The target was a carrier domain-containing protein from Pectobacteriaceae.

Target sequence: MADIINDLITIITSELESLGLDEHRINLVLSGRELYGFSGILDSVKLVELIAGLNDRIEKITGKNIDLFERMDNEFFGNFSNINALSHYLAESIQHAPL

Starting nanobody, numbered sequentially: EVQLVESGGGVVQPGGSLRLSCAASGFTVSDYAMYWYRQAAGIERELIASISDFGTTQYVDSVKGRFTISRDNSENTMYLQMNSLRAEDTGLYYCARAAIAGIYNPGASPRGSGYWGQGTLVTVSS

In silico complex, binder last:
């Protein structure tokens, strides 16, 4: 479990880098800076880009049918509030996804 | 920091044997699927052998029966034993780790995982 969470944190930071976040902002996120929300480092455009990129990357890695956009409600966006919440959300999504 | 360091490459005659090593640091090799790739001149890297986190192995047809992937958890090292080497086995050999612990997808192209070694050169020539 802990290994999977750490692996997912690495994947999330790689995706943030590909979206243009520099090392300083990545370090803020790793230290607990909010990803999305009132104090979040991402605006809504970057958030949608992050979700799409993670969806594609995770499907390629796992071979599983992952659809992170399937449920877009207020509880959904809480999963993107910080990197730890997002990593746990991704882990649960992988465990329950059909092949 | 995750690192993989390949070694054991060299020049060998056809029919000869070599054992490649992939020393890992920053993670436990038995928690991850691990892969061997090779790259011949003018060709993209190809997956040749894999071992899952629970020990299941797979090989491409061209190396079946000649190559054996294994690991030694006490050394945190993966190996590729290569027997009956042929000229077409010449190339740069890379080890790689799966991106996520416990995930085994040999059909995926983990080339973008970021967890590759630098490669070790194998030359099979008389």
């Amino acid at each position: 479990m802990a290994d999977i969470i750490n692996d997912l944190i690495t994947i999330i930071t790689s995706e943030l880098e590909s979206l243009g976040l520099d090392e300083h902002r990545i370090n803020l996120v790793l230290s607990g800076r909010e990803l999305y929300g009132f104090s979040g480092i991402l605006d809504s455009v970057k958030l949608v880009e992050l979700i799409a990129g993670l969806n594609d990357r995770i499907e390629k890695i796992t071979g599983k049918n992952i659809d992170l956009f399937e449920r877009m409600d207020n509880e959904f966006f809480g999963n993107f509030s910080n990197i730890n919440a997002l990593s746990h959300y991704l882990a649960e999504s992988i465990q329950h996804a059909p092949l | 920091e995750v690192q993989l360091v390949e070694s054991g490459g060299g020049v060998v005659q056809p029919g000869g044997s070599l054992r490649l090593s992939c020393a890992a640091s920053g993670f436990t090799v038995s928690d991850y699927a691990m892969y061997w790739y090779r790259q011949a001149a003018g060709i993209e890297r190809e997956l040749i052998a894999s071992i899952s986190d629970f020990g299941t192995t797979q090989y491409v047809d061209s190396v079946k029966g000649r190559f054996t992937i294994s690991r030694d958890n006490s050394e945190n090292t993966m190996y590729l034993q290569m027997n009956s080497l042929r000229a077409e086995d010449t190339g740069l050999y890379y080890c790689a780790r799966a991106a996520i612990a416990g995930i085994y997808n040999p059909g995926a192209s983990p080339r973008g995982s970021g967890y590759w070694g630098q490669g070790t050169l194998v030359t099979v020539s008389s």

Every structure and binding effect described here was computed, not measured.

In the first trial, T56→I + N105→V gave a predicted interface likely worse than that of the parent sequence, the best design so far, which was therefore kept. Binder N105 in CDR3 had rested against target T62, while T56 in CDR2 had no stable contact. The variant could not be placed reliably, leaving the cause unclear.

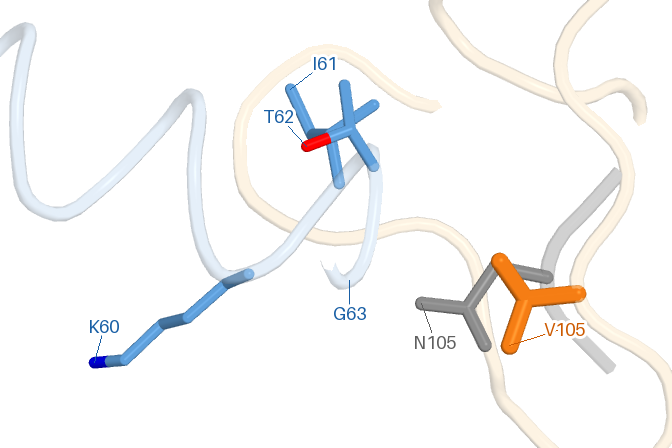
N105→V overlaid on the earlier pose near target K60, I61 and T62, with the old side chain gray, the new one orange and target residues blue. Here and below, any dashes link polar atoms that lie close in one sampled model; the text follows the consensus of the predictions, so the two can differ.

With F54→D + S113→D, the nanobody was expected to bind far more tightly, and both mutations entered the parent sequence. Neither original residue had touched the target steadily, nor did D54 in CDR2. In CDR3, however, D113 formed a salt bridge with target R57 and packed against target I61. This pairing of opposite charges plausibly helped, although neither mutation was tested alone.

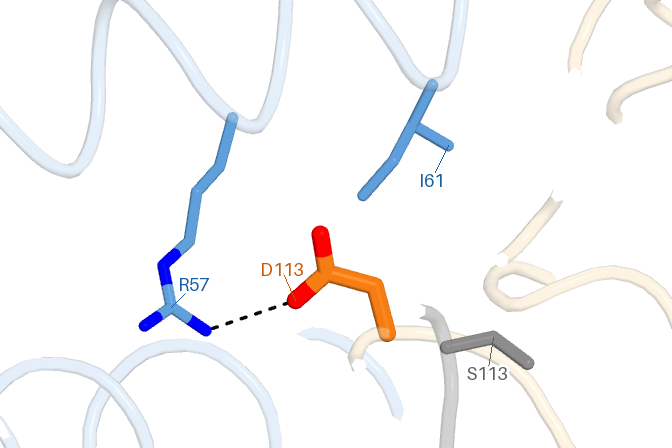
S113→D with target R57 and I61.

Had I100→N + D113→Q gone ahead, the parent sequence would have remained much the better predicted binder. I100 in CDR3 had packed against target D7, I11 and I61. No dependable pose emerged, but a polar amide presumably suited the two isoleucines poorly, and neutral glutamine could not preserve the salt bridge to target R57.

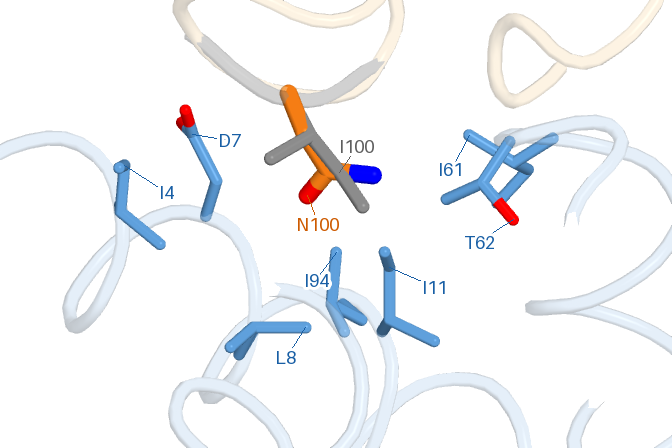
I100→N on the earlier pose, among target residues including D7, I11 and I61.

The Y32→W + A99→H variant was predicted to bind far less tightly than the parent sequence. Y32 in CDR1 had leaned on target D7 and hydrogen-bonded to it, while A99 in CDR3 lay against target I61. Both replacements were larger and may have crowded these sites, though their placement was uncertain.

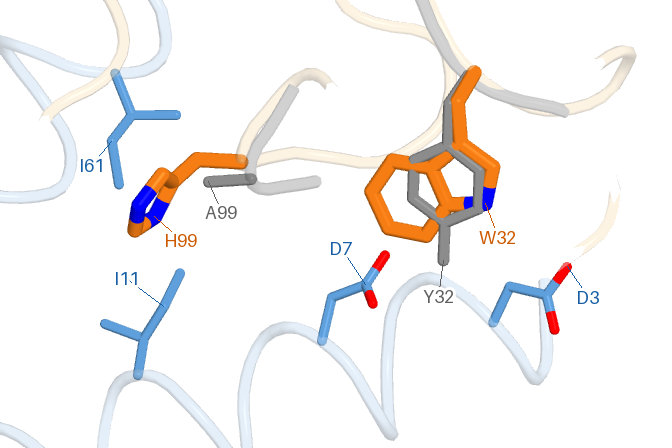
Y32→W and A99→H on the earlier pose, with target D3, D7, I11 and I61.

Modelled engagement with the target likely faded sharply with D31→N + I100→N, and no clear pose remained. The first mutation removed a negative charge in CDR1 near target D3, which should have eased repulsion. Any such benefit seemed outweighed by again making the hydrophobic position 100 polar.

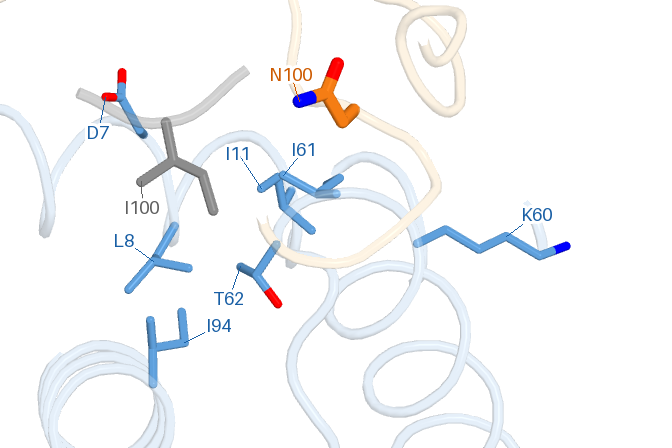
I100→N superimposed on the earlier pose near target D7, I11 and I61.

The computed interface for A99→G + Y115→W was likely far worse than that of the parent sequence. Glycine removed the methyl group that had met target I61 and may have loosened CDR3. In the same loop, Y115 had only grazed target T10. Without a trustworthy pose, the two effects could not be separated.

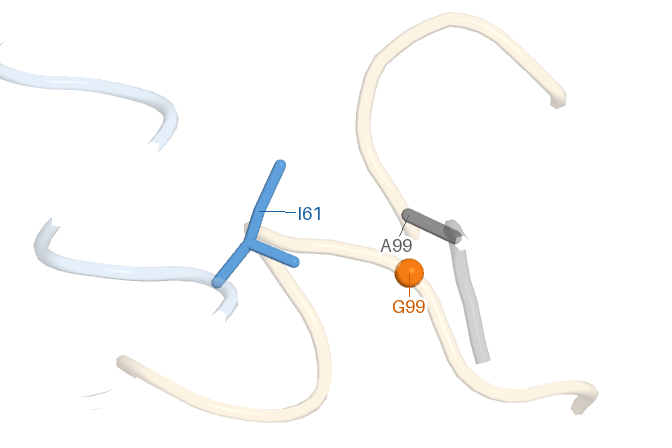
A99→G on the earlier pose beside target I61.

With I100→Y + Y115→P, binding was expected to be much weaker. The variant had no settled placement. Tyrosine may have been too bulky for the site between target I11 and I61, while proline could have distorted the backbone at the end of CDR3.

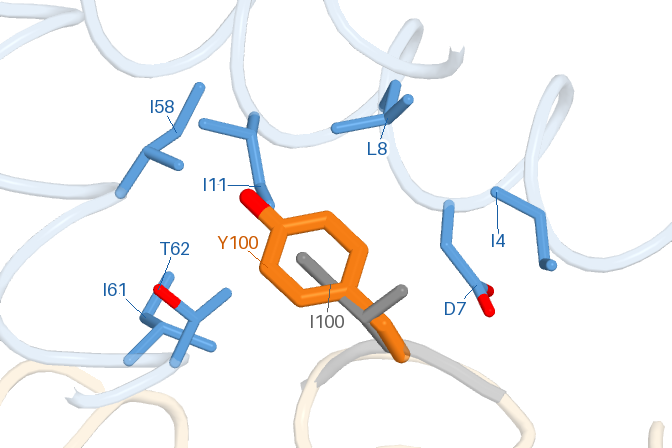
I100→Y on the earlier pose, with target residues including I11, I58 and I61.

Adopting A101→P + N105→G would have left the parent sequence the better predicted binder by far. In CDR3, A101 had touched target D3 and made a backbone hydrogen bond to target D7. Binder N105 had hydrogen-bonded to the backbone of target K60 and I61 and rested on T62. Proline lacks a backbone NH and glycine lacks a side chain, so both attachments may have been lost, although the pose was unresolved.

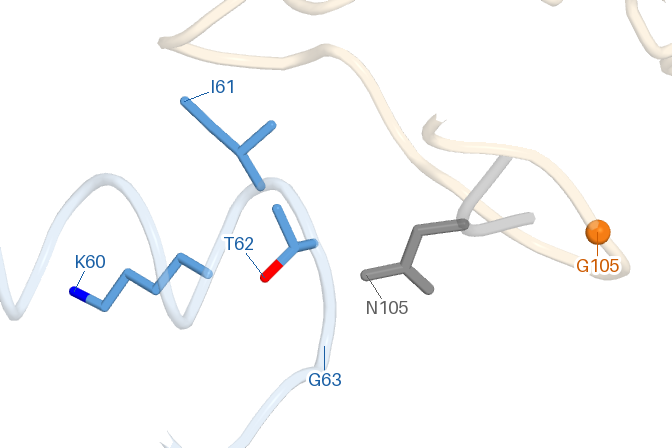
N105→G on the earlier pose beside target K60, I61, T62 and G63.

The Y32→A + A99→D variant was computed to bind much less tightly than the parent sequence and could not be positioned with confidence. Alanine lacked the ring and hydroxyl with which tyrosine could engage target D7. Aspartate would have brought a charge against hydrophobic target I61, probably at the cost of shedding water.

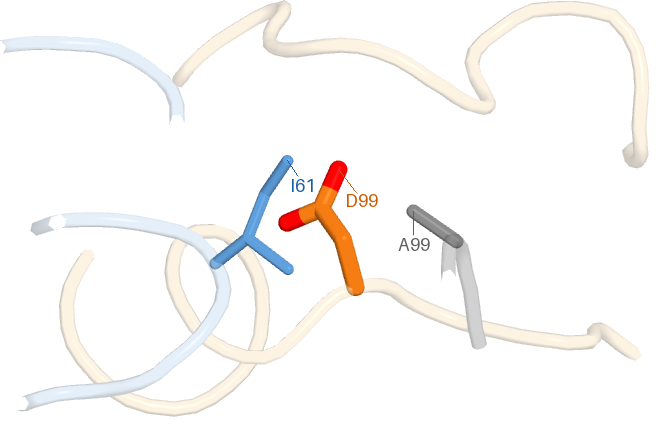
A99→D overlaid on the earlier pose with target I61.

For A99→H + A101→Y, predicted engagement likely fell steeply. The two binder alanines had sat directly against the target helices, at I61 and D3 respectively. No reliable structure showed what replaced these contacts, but two rings may have held CDR3 too far away for its backbone to reach target D7.

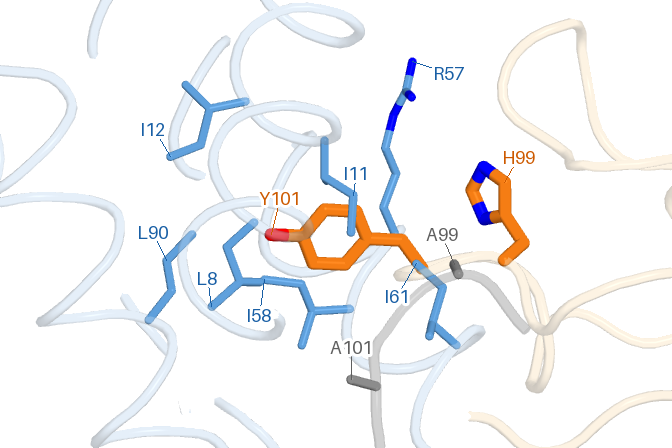
A99→H and A101→Y on the earlier pose, among target residues including L8, I11, I58 and I61.

The modelled interface for A99→V + I100→Y was likely much poorer than that of the parent sequence. Both mutations enlarged neighbouring binder residues that had shared target I61. The pose was uncertain, but the result suggested that shape mattered here as well as hydrophobicity.

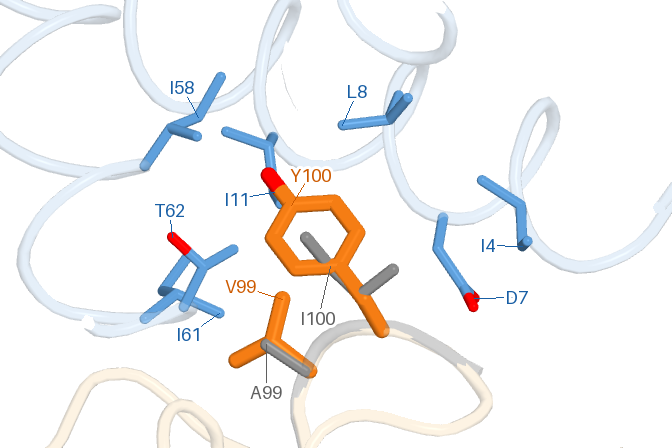
A99→V and I100→Y on the earlier pose near target D7, I11 and I61.

With I100→M + A108→D, the nanobody was expected to bind far more weakly, and its placement was doubtful. Flexible methionine may have fitted target I11 and I61 less well than branched isoleucine. A108 in CDR3 had only brushed target K60, and any attraction between aspartate and that lysine did not rescue the pair.

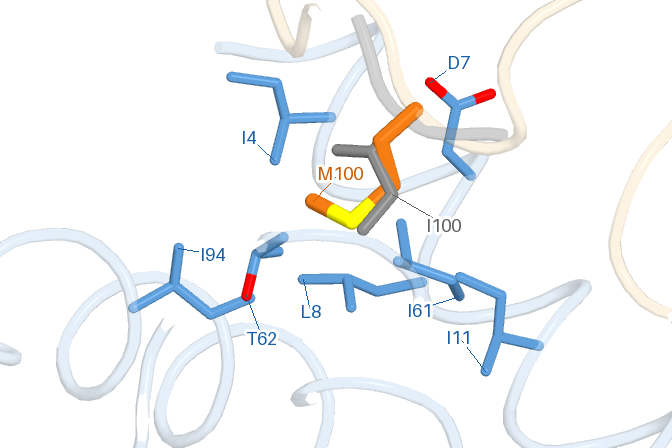
I100→M among target residues including D7, I11 and I61.

Had Y32→D + A99→V been adopted, predicted binding would have fallen far below that of the parent sequence. Aspartate replaced a hydrogen-bond partner of target D7 with a like charge, and valine again added bulk beside target I61. Repulsion and crowding were both plausible, with no dependable pose to distinguish them.

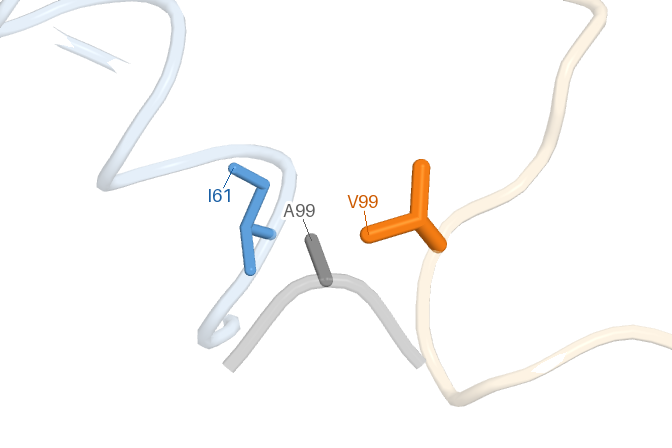
A99→V on the earlier pose beside target I61.

The D31→S + Q58→E variant was predicted to bind more tightly than the parent sequence, and both mutations were carried forward. Binder D31 had held a negative charge near target D3, whereas neutral S31 hydrogen-bonded to it. Position 58 in CDR2 had no lasting contact before or after. Relief of repulsion was thus the likelier explanation, though the pair did not isolate it.

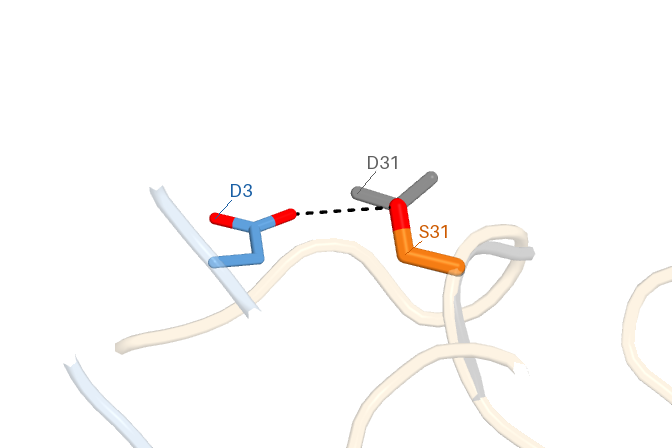
D31→S with target D3.

Computed engagement likely dropped sharply with I103→M + D113→F, which yielded no credible pose. I103 in CDR3 had lain against target I61 and T62, and methionine may have fitted there less snugly. Phenylalanine could in principle have covered target I61, but could not form the salt bridge to target R57.

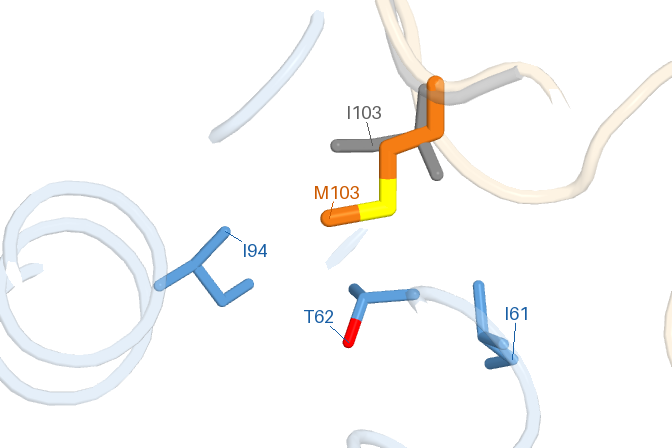
I103→M on the earlier pose with target I61, T62 and I94.

The predicted interface for S31→W + A99→K was likely far worse than that of the parent sequence. A bulky ring replaced the small hydrogen-bond partner of target D3, and a long, charged side chain replaced the alanine against target I61. Either could have disrupted the fit, and the new arrangement remained undetermined.

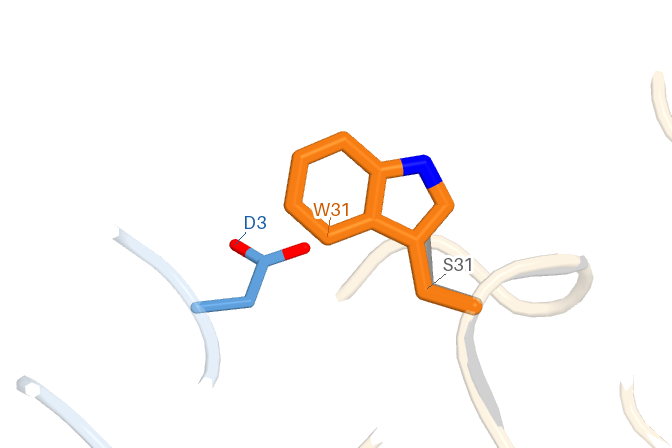
S31→W on the earlier pose beside target D3.

With V29→F + S31→N, the nanobody was expected to bind more tightly, and this variant became the parent sequence. Binder N31 kept the hydrogen bond to target D3, while position 29, also in CDR1, had no steady contact in either form. The contacts did not explain the gain. It did suggest that N31 had not caused the earlier loss alongside I100→N.

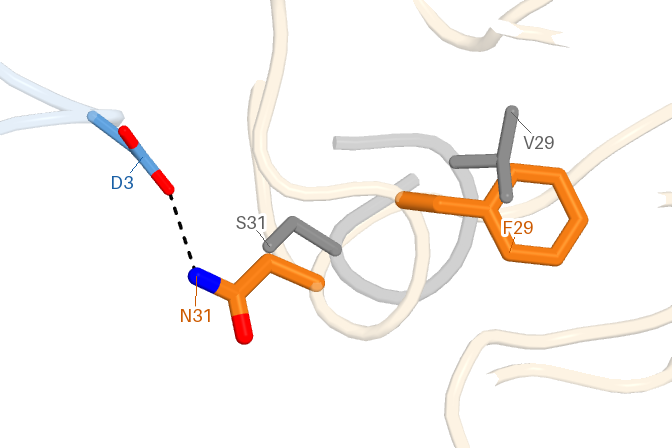
V29→F and S31→N with target D3.

Had A99→G + D113→L gone ahead, the parent sequence would have stayed the better predicted binder. Where A99 had packed against target I61, G99 only skimmed target D7, I11 and I61, and binder N105 lost its hydrogen bond to the I61 backbone. Position 113 made no stable contact in either model, despite its earlier salt bridge. A less firmly seated CDR3 was one reasonable reading.

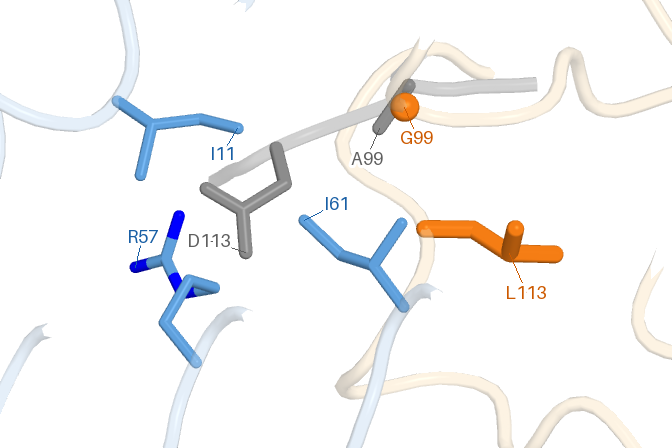
A99→G and D113→L with target I11, R57 and I61.

The S109→G + G114→D variant was predicted to bind more tightly than the parent sequence, and both mutations were kept. Neither CDR3 position contacted the target steadily before or after, but binder R111 now packed against target K60. Moving a flexible glycine within the loop may have reshaped it, an indirect effect attributable only to the pair.

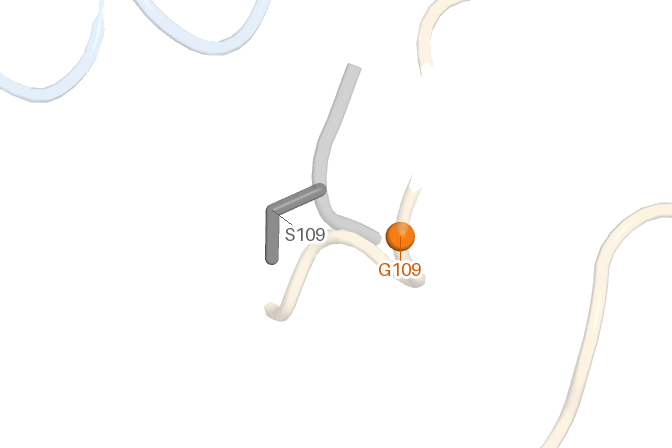
S109→G, with the old binder overlaid on the new pose and no target residue close enough to draw.

That variant was the best overall, with a confidently modelled interface and far better predicted binding than the start. It carried V29→F + D31→N + F54→D + Q58→E + S109→G + S113→D + G114→D, and its model again showed the salt bridge from D113 to target R57.

Final sequence: EVQLVESGGGVVQPGGSLRLSCAASGFTFSNYAMYWYRQAAGIERELIASISDDGTTEYVDSVKGRFTISRDNSENTMYLQMNSLRAEDTGLYYCARAAIAGIYNPGAGPRGDDYWGQGTLVTVSS

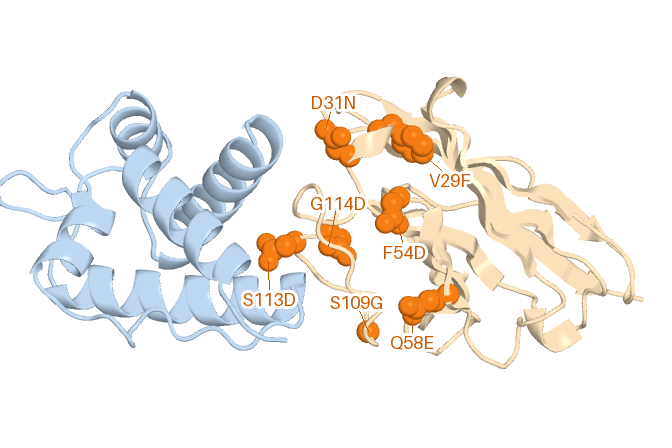
The final complex, with the target pale blue, the binder pale orange and side chains that differ from the start as orange spheres.

The predictions favored a close hydrophobic fit around target I61: a small alanine at binder position 99, an isoleucine at 100 that also reached target I11, and another at 103 that also met target T62. Polar contacts surrounded this core. Target D7 was held by binder Y32, a salt bridge from R97 and the backbone of the small A101. Target D3 appeared to prefer a neutral hydrogen-bond partner, serine or asparagine, at binder position 31. The best design also had N105 bonded to the backbone of target K60 and I61, R111 against target K60, and an acidic residue at 113 facing target R57.

The predictions disfavored variants with bulk, charge or glycine at binder position 99, asparagine, tyrosine or methionine at 100, proline or tyrosine at 101, or any tested replacement of Y32, I103 or N105. They also argued against acidic side chains facing target D3 or D7. Because every trial changed two residues, these preferences remained inferences from pairs of mutations.